# Side-chain chemistry of a nanobody designed against a peroxiredoxin

The target is a peroxiredoxin family protein with the sequence: MTGYAIVLASEELERVQAVSMIASVASMSDTPVELFVTMNGLNAFEREAVENMDFEGGRVARAMMEAEDVDVPLFTEQLEQARQIGPLNVYGCELAMDLLGTEMDDYVEGVFDDVLGVSGFLNRAQDKQVIFV

The starting nanobody, numbered sequentially along its chain, is: QVQLVESGGGLVQAGGSLRLSCAASGSDFSSLPMGWYRQAPGKQRDFLAVIFTGGRTRYADSVKGRFTISRDNAKNTAYLQMNSLKVEDTAVYYCAAYDLGPGFKTYWGQGTQVTVSS

Modelled complex:
């Protein structure tokens, strides 16, 4: 086992943020992470959703969006930094993007490395612990 | 809570070398991954190198082979050895400390100017 393979299929901000925190701590501790964003998880990464802070979520998500004095970087900032520094790769799911009718330009810059299908992700996950969110 | 002070910048001719230092205070230095960045006028701050707490290093492709990051935990100091300098390396250089605790804060120094003349 040489790291984590994370499937992010949920759009709720608290889930996306939790995945971002795990991926960031792991990769910035020099532990390899493969992050695969699929299905509704992609919705949280849309350019307009991030620009407008327009996220689904429950109580924790609302606390994050309304807090003025909590200095917690948003998942986009965390992932962008972790990708530069540590061994983190972030992929969008090809099939999910086809189903949504989206292209990479519809998503925030600086977060995604590339687009993969499920088989490509599974090849990268073979030697890793899998986390599904 | 972490304070970082860079030093060692200056004017150097192309092909020359400089060693930058980053003195840290206010936290347990040995528990922090340390990094170096640079920013040229009108450009974004670019990542250069990181040294993890276990000693492994990673480098941006643009400086790989020319720059070496290191740390001395006894002195609470990180270093960037820059060799074979090019005019394109002219920038303000910043060190960073990554606090992976609550808040996920990156701490920055004030920066030190490096100017490479041809």
């Amino acid at each position: 086992m040489t790291g984590y393979a994370i499937v992010l299929a949920s759009e709720e901000l608290e889930r996306v943020q939790a995945v971002s925190m795990i991926a960031s701590v792991a990769s910035m501790s020099d532990t390899p992470v493969e992050l695969f964003v699929t299905m509704n998880g992609l919705n949280a990464f849309e350019r307009e959703a991030v620009e407008n802070m327009d996220f689904e979520g429950g109580r924790v998500a609302r606390a994050m969006m309304e807090a003025e004095d909590v200095d917690v970087p948003l998942f986009t900032e965390q992932l962008e930094q972790a990708r530069q520094i540590g061994p983190l790769n972030v992929y969008g799911c090809e099939l999910a993007m086809d189903l949504l009718g989206t292209e990479m330009d519809d998503y925030v810059e600086g977060v995604f490395d590339d687009v993969l299908g499920v088989s490509g992700f599974l090849n990268r996950a073979q030697d890793k612990q899998v986390i599904f969110v | 809570q972490v304070q970082l002070v860079e030093s060692g910048g200056g004017l150097v001719q192309a092909g020359g070398s400089l060693r930058l230092s980053c003195a840290a205070s206010g936290s347990d230095f040995s528990s922090l991954p340390m990094g170096w960045y640079r920013q040229a006028p009108g450009k974004q701050r670019d990542f250069l190198a990181v040294i993890f707490t276990g000693g492994r290093t990673r480098y941006a492709d643009s400086v790989k082979g020319r720059f070496t990051i290191s740390r001395d935990n006894a002195k609470n100091t990180a270093y960037l050895q820059m060799n074979s300098l090019k005019v394109e390396d002219t920038a303000v250089y910043y060190c960073a400390a990554y606090d992976l605790g609550p808040g996920f804060k990156t701490y920055w120094g004030q920066g030190t100017q490096v100017t490479v003349s041809s």

All structures and outcomes described here are computed rather than measured, and real binding may differ.

## CDR3 and the target's helices

For the first candidate, Tyr98→Lys + Phe104→Tyr, the predicted strength of binding shrinks greatly. In the starting CDR3, Tyr98 rests against target Met28 and Ile85, while Phe104 covers target Met21, Ser24 and Val25. The mutated binder cannot be placed reliably. A charge and a hydroxyl may suit this largely nonpolar surface poorly, although their effects cannot be separated. The starting design remains the parent sequence, the best design so far, on which each candidate is built and against which it is judged.

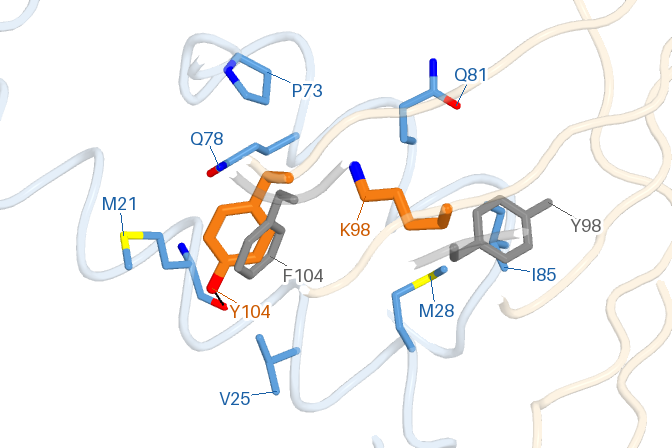
Tyr98→Lys + Phe104→Tyr near target Met21, Val25, Met28 and Ile85, with old side chains in gray, new ones in orange and target residues in blue. Throughout, dashed lines are the polar contacts of just the one model drawn; some don't hold up in repeat predictions, and the text doesn't count them.

Gly103→Tyr + Phe104→Asn is expected to leave the complex about as stable as before. Binder Asn104 only grazes the surface that phenylalanine covered. However, Tyr103 reaches target Val70 and Val72, where glycine offered little contact, and binder Leu100 gains target Ser29. The new ring plausibly compensates for the lost one, and neither mutation is carried forward.

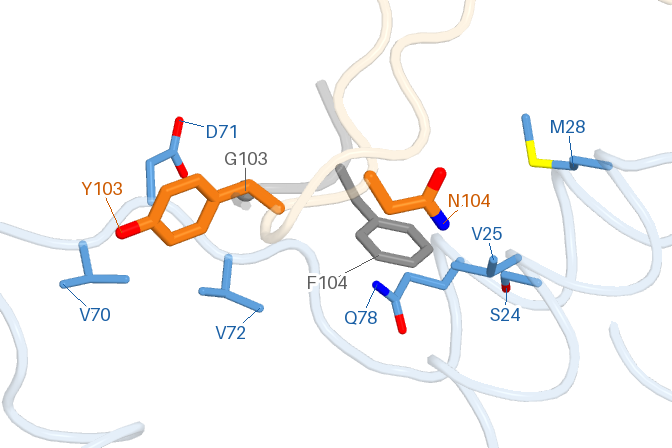
Gly103→Tyr + Phe104→Asn with target Ser24, Val25, Val70 and Val72.

## CDR2 and the target's loops

The predicted effect of Arg58→Ser is that binding becomes stronger. In CDR2, Arg58 hydrogen-bonds to the backbone of target Ile85 and Gly86, whereas serine makes no lasting contact. The gains lie elsewhere: binder Phe52 meets target Gly86, binder Leu100 meets target Ser29, and binder Phe104 meets target Gln78. Removing the long side chain may let the rest of the interface settle more closely. This candidate becomes the parent sequence.

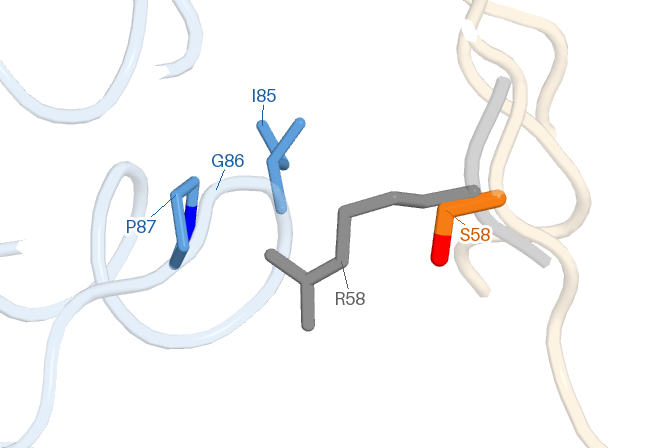
Arg58→Ser beside target Ile85, Gly86 and Pro87.

With Arg56→His, affinity for the target will probably fall steeply. Binder Arg56 forms a salt bridge with target Asp30. Histidine still touches this carboxylate and hydrogen-bonds to it, but is shorter and mostly uncharged. Binder Phe104 also loses target Gln81 and Ala82, suggesting that a change in CDR2 can disturb the seating of CDR3.

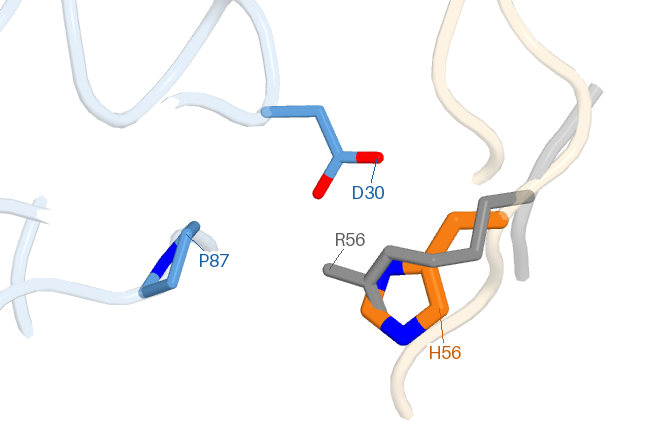
Arg56→His beside target Asp30 and Pro87.

## Side chains around target Met28

For the Phe104→Arg candidate, computed binding strength drops sharply. In the parent sequence, this CDR3 ring lies among target Ser24, Met28, Gln78, Gln81 and Ala82. Arginine hydrogen-bonds to Ser24, Gln81 and the Gln78 backbone, but gives up Met28 and Ala82, and the salt bridge from binder Lys105 to target Asp71 disappears. The added polar bonds apparently cannot repay these losses.

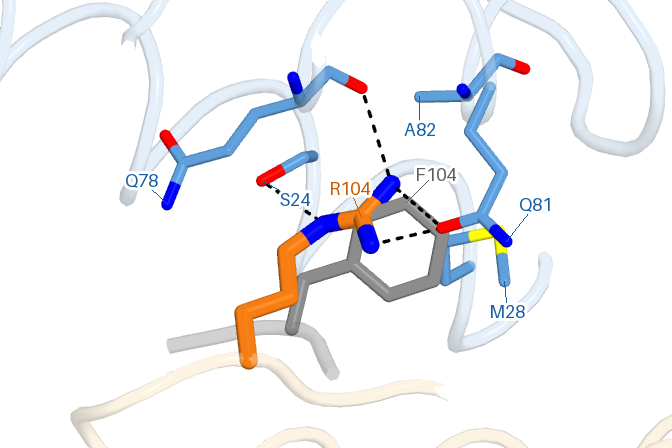
Phe104→Arg among target Ser24, Met28, Gln78, Gln81 and Ala82.

Phe52→His is expected to weaken the complex severely. The CDR2 phenylalanine spans target Met28, Asp30 and Gly86. With histidine, no dependable binding geometry emerges, so there are no new contacts to compare. A smaller, more polar ring may be a poor partner for the methionine side chain.

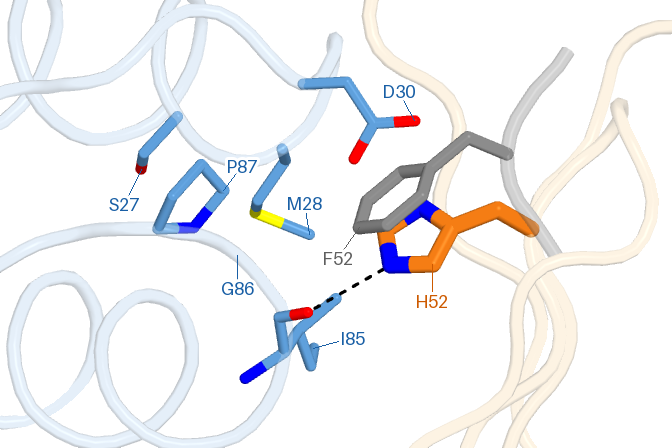
Phe52→His with target Met28, Asp30, Ile85 and Gly86.

The predicted effect of Leu100→Glu is that binding becomes much weaker. In CDR3, Leu100 lies against target Met28 and Ser29; glutamate hydrogen-bonds to the serine but leaves the methionine. Binder Phe52 and Phe104 also lose target Gly86 and Ala82, respectively. A carboxylate is costly to remove from water, which may make it a poor substitute for nonpolar cover over Met28.

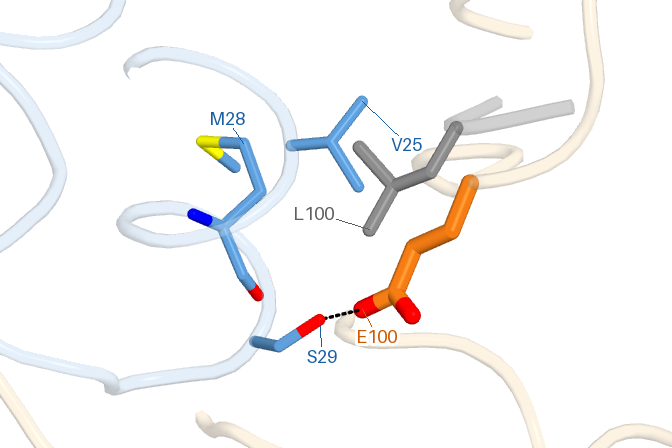
Leu100→Glu beside target Val25, Met28 and Ser29.

## CDR2 beside target Asp30

With Gly54→Thr + Arg56→Asn, affinity will probably stay roughly level. The salt bridge to target Asp30 is lost, but both new side chains hydrogen-bond to that residue, whereas binder Gly54 had no consistent partner. In CDR3, Leu100 loses target Ser29, and Phe104 exchanges target Gln81 and Ala82 for Val25. Neutral donors acting together may stand in for arginine where histidine alone does not. The parent sequence is retained.

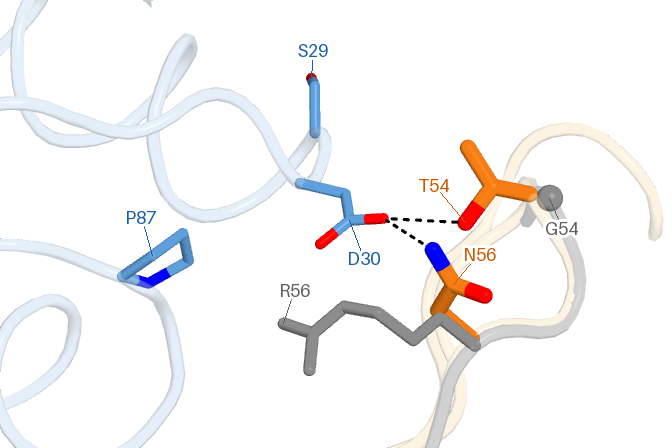
Gly54→Thr + Arg56→Asn near target Ser29, Asp30 and Pro87.

For the Phe52→Leu candidate, the modelled strength of binding declines. Leucine keeps contact with target Asp30 but no longer reaches Met28 or Gly86. The binder's framework residue Phe47 loses target Ile85, and its Phe104 moves from target Met28 and Gln81 toward Val25 and Pro73. Hydrophobicity alone thus seems insufficient at position 52, where the breadth of the ring may also matter.

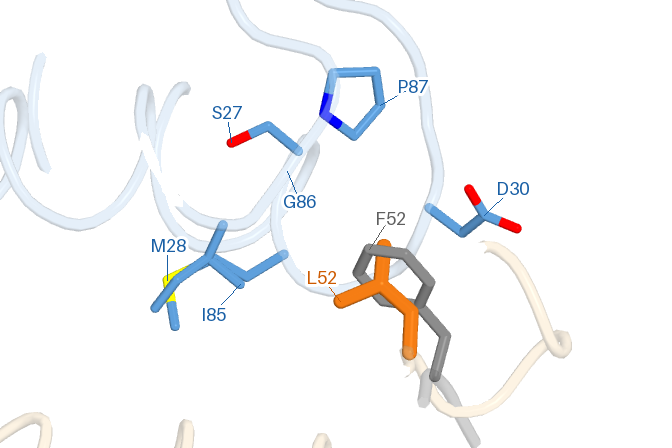
Phe52→Leu with target Met28, Asp30, Ile85 and Gly86.

Phe52→Tyr is expected to destabilize the complex greatly. Although only a hydroxyl is added to the ring that meets target Met28, Asp30 and Gly86, the binder no longer takes up a well-defined position. The site may lack room or a hydrogen-bond partner for that group. Together with histidine and leucine, this suggests a narrow preference for a plain phenyl ring.

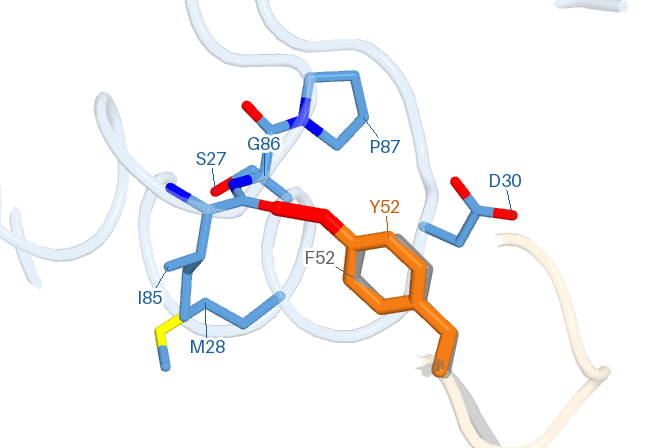
Phe52→Tyr near target Ser27, Met28, Asp30 and Gly86.

## Along the CDR3 loop

The expected effect of Tyr98→Phe + Phe104→Tyr is that binding weakens. Binder Phe98 keeps target Met28 and Ile85 and adds Gln81. Binder Tyr104 touches target Gln78 and hydrogen-bonds to Gln81, but leaves Ser24, Met28 and Ala82, while binder Phe52 loses target Gly86. The contacts change most at position 104, yet either mutation could be responsible.

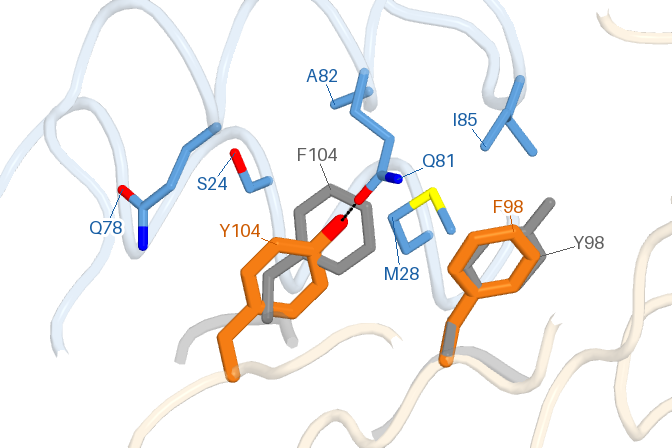
Tyr98→Phe + Phe104→Tyr among target Met28, Gln78, Gln81 and Ile85.

With Gly101→Ser + Pro102→Leu, affinity for the target will probably increase. Neither binder position engages the target consistently before or after the change, so the contacts do not explain the gain. Glycine and proline both strongly influence backbone geometry, and replacing them may alter the loop's preferred shape. Both mutations join Ser58 in the parent sequence.

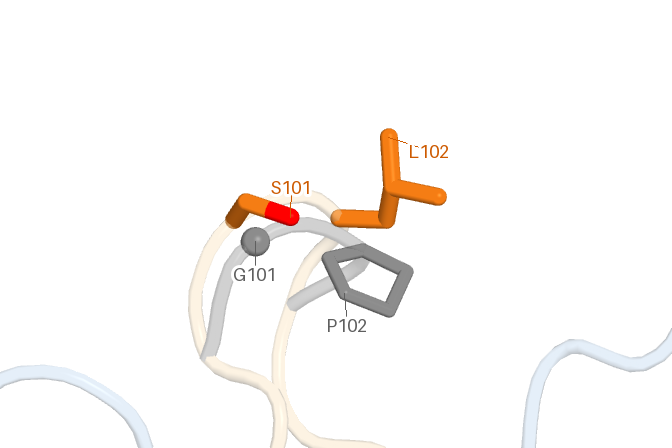
Gly101→Ser + Pro102→Leu, with no target residue near enough to be drawn.

For the Gly103→Phe candidate, the predicted strength of binding grows. Glycine only brushes target Met21 and Val25, whereas phenylalanine lies against Val72 and Pro73 in a target loop. Binder Lys105 loses its contact with target Asp71, and binder Thr106 its hydrogen bond to target Gln81. Burying the nonpolar loop surface appears to outweigh both, recalling how Tyr103 reached Val72 earlier. Phe103 enters the parent sequence.

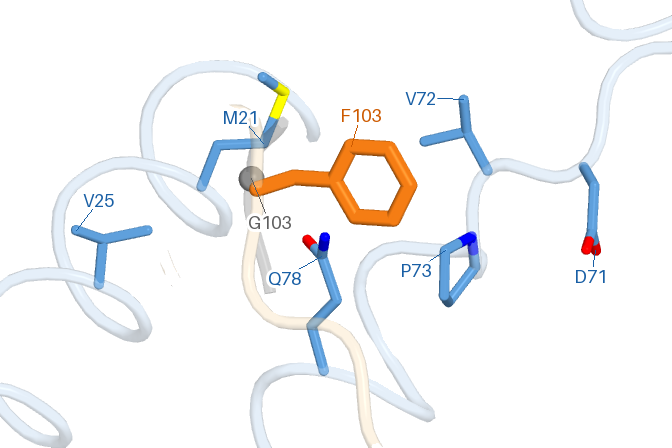
Gly103→Phe with target Met21, Val25, Val72 and Pro73.

## The surface spanning target Ile85 and Met28

Ser58→Leu is expected to weaken the complex drastically. The CDR2 serine makes only glancing contact with target Ile85, and the leucine candidate yields no trustworthy arrangement of the two proteins. Size alone is an unlikely cause, since the starting design accommodates arginine here. A branched, nonpolar side chain may crowd the target backbone without offering arginine's flexibility or hydrogen bonds.

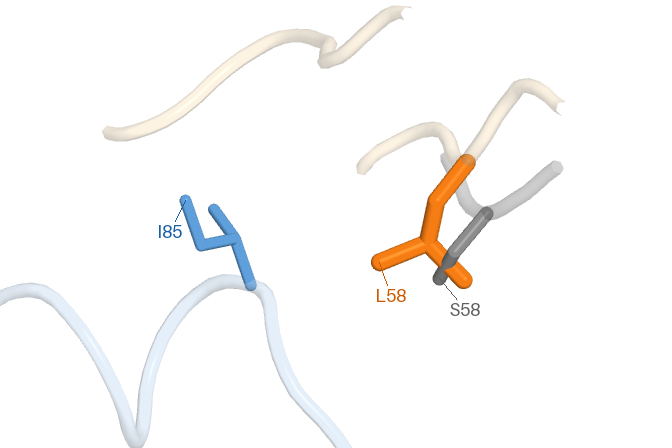
Ser58→Leu beside target Ile85.

The predicted effect of Leu100→Arg is that binding becomes far weaker. Leucine covers target Met28 and Ser29, but with arginine the binder's placement becomes uncertain. Because glutamate is also strongly disfavored here, the difficulty probably lies in exchanging a compact nonpolar group for a charge of either sign.

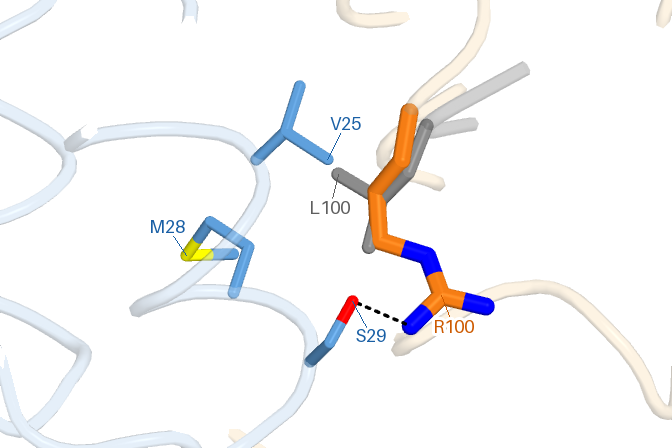
Leu100→Arg near target Val25, Met28 and Ser29.

With Tyr98→Phe alone, affinity will probably decrease substantially. The ring still meets target Met28 and Ile85. Elsewhere, binder Phe103 loses target Pro73, and binder Thr106 recovers its hydrogen bond to target Gln81. These modest changes do not readily explain so large an effect. The hydroxyl may help to organize CDR3, although it shows no hydrogen bond to the target.

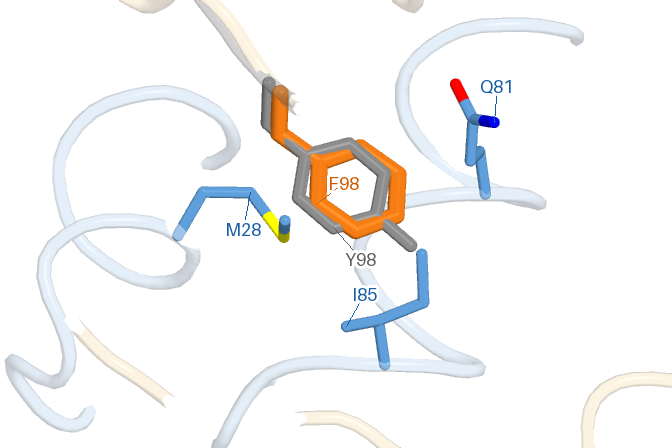
Tyr98→Phe with target Met28, Gln81 and Ile85.

For the Phe104→Leu candidate, modelled binding strength falls steeply. Leucine retains target Ser24 and picks up Val25 and Gln78, but abandons Met28, Gln81 and Ala82. Once more, binder Phe103 slips off target Pro73 as binder Thr106 regains target Gln81. The smaller side chain seems less able to bridge the target's helices and support the neighboring ring.

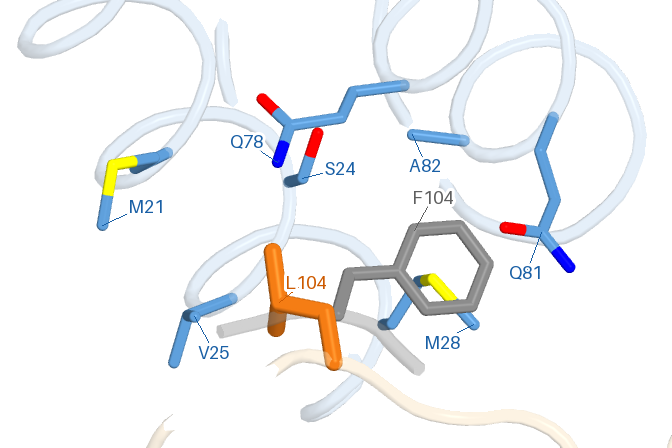
Phe104→Leu among target Ser24, Val25, Met28, Gln78, Gln81 and Ala82.

In the current parent sequence, Phe52→His is expected to weaken the complex greatly. Histidine gives up target Met28, Asp30 and Gly86 and merely skims Ile85. Binder Arg56, Leu100 and Phe103 lose close contact with target Asp30, Ser29 and Val72, respectively, while CDR3 acquires contacts with target Gln78 and Asp71. So widespread a rearrangement suggests that Phe52 helps to orient the whole binder, and the parent sequence keeps it.

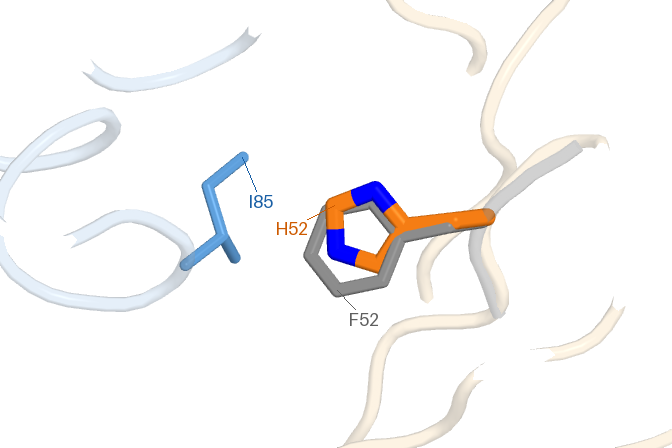
Phe52→His beside target Ile85, with the old binder superimposed on the new pose.

## The interface as a whole

The best design carries Arg58→Ser + Gly101→Ser + Pro102→Leu + Gly103→Phe. It is predicted to bind far better than the starting nanobody, and its interface is modelled with confidence.

Its sequence is: QVQLVESGGGLVQAGGSLRLSCAASGSDFSSLPMGWYRQAPGKQRDFLAVIFTGGRTSYADSVKGRFTISRDNAKNTAYLQMNSLKVEDTAVYYCAAYDLSLFFKTYWGQGTQVTVSS

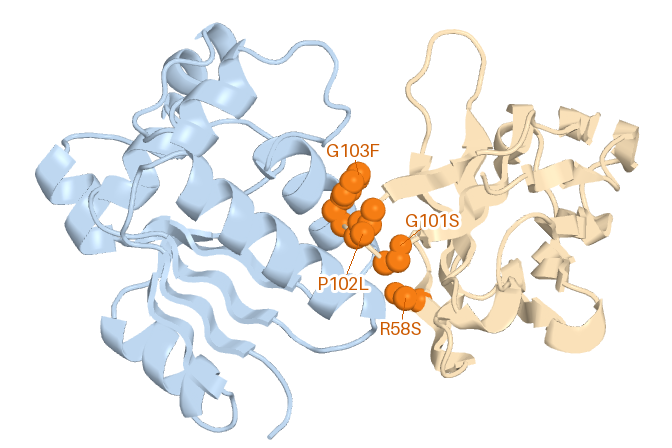
The whole final complex, with the target in pale blue, the binder in pale orange and side chains that differ from the start as orange spheres.

The predictions favor a largely nonpolar binding surface centered on target Met28 and Ile85. Binder Phe52, Tyr98, Leu100 and Phe104 surround the methionine, while binder Phe47, Val50 and Tyr98 cover the isoleucine, although positions 47 and 50 remain untested. Among the residues tried, phenylalanine is preferred at 52 and 104, tyrosine at 98 and leucine at 100. An aromatic ring at binder position 103 extends this surface onto target Val72 and Pro73.

Target Asp30 is well served by binder Arg56, with Thr54 and Asn56 together giving similar predicted binding. Binder position 58 fares best with the small, polar serine, and Ser101 with Leu102 is favored as a pair despite making no regular contact.

The predictions argue against a charge at binder position 100 or 104, histidine at 52 or 56, and leucine at 58. They also discourage apparently conservative changes to the central rings, whether adding a hydroxyl at 52, removing one at 98 or substituting leucine at 52 or 104. Above all, they favor keeping target Met28 covered by well-fitted nonpolar side chains over trading that cover for new hydrogen bonds.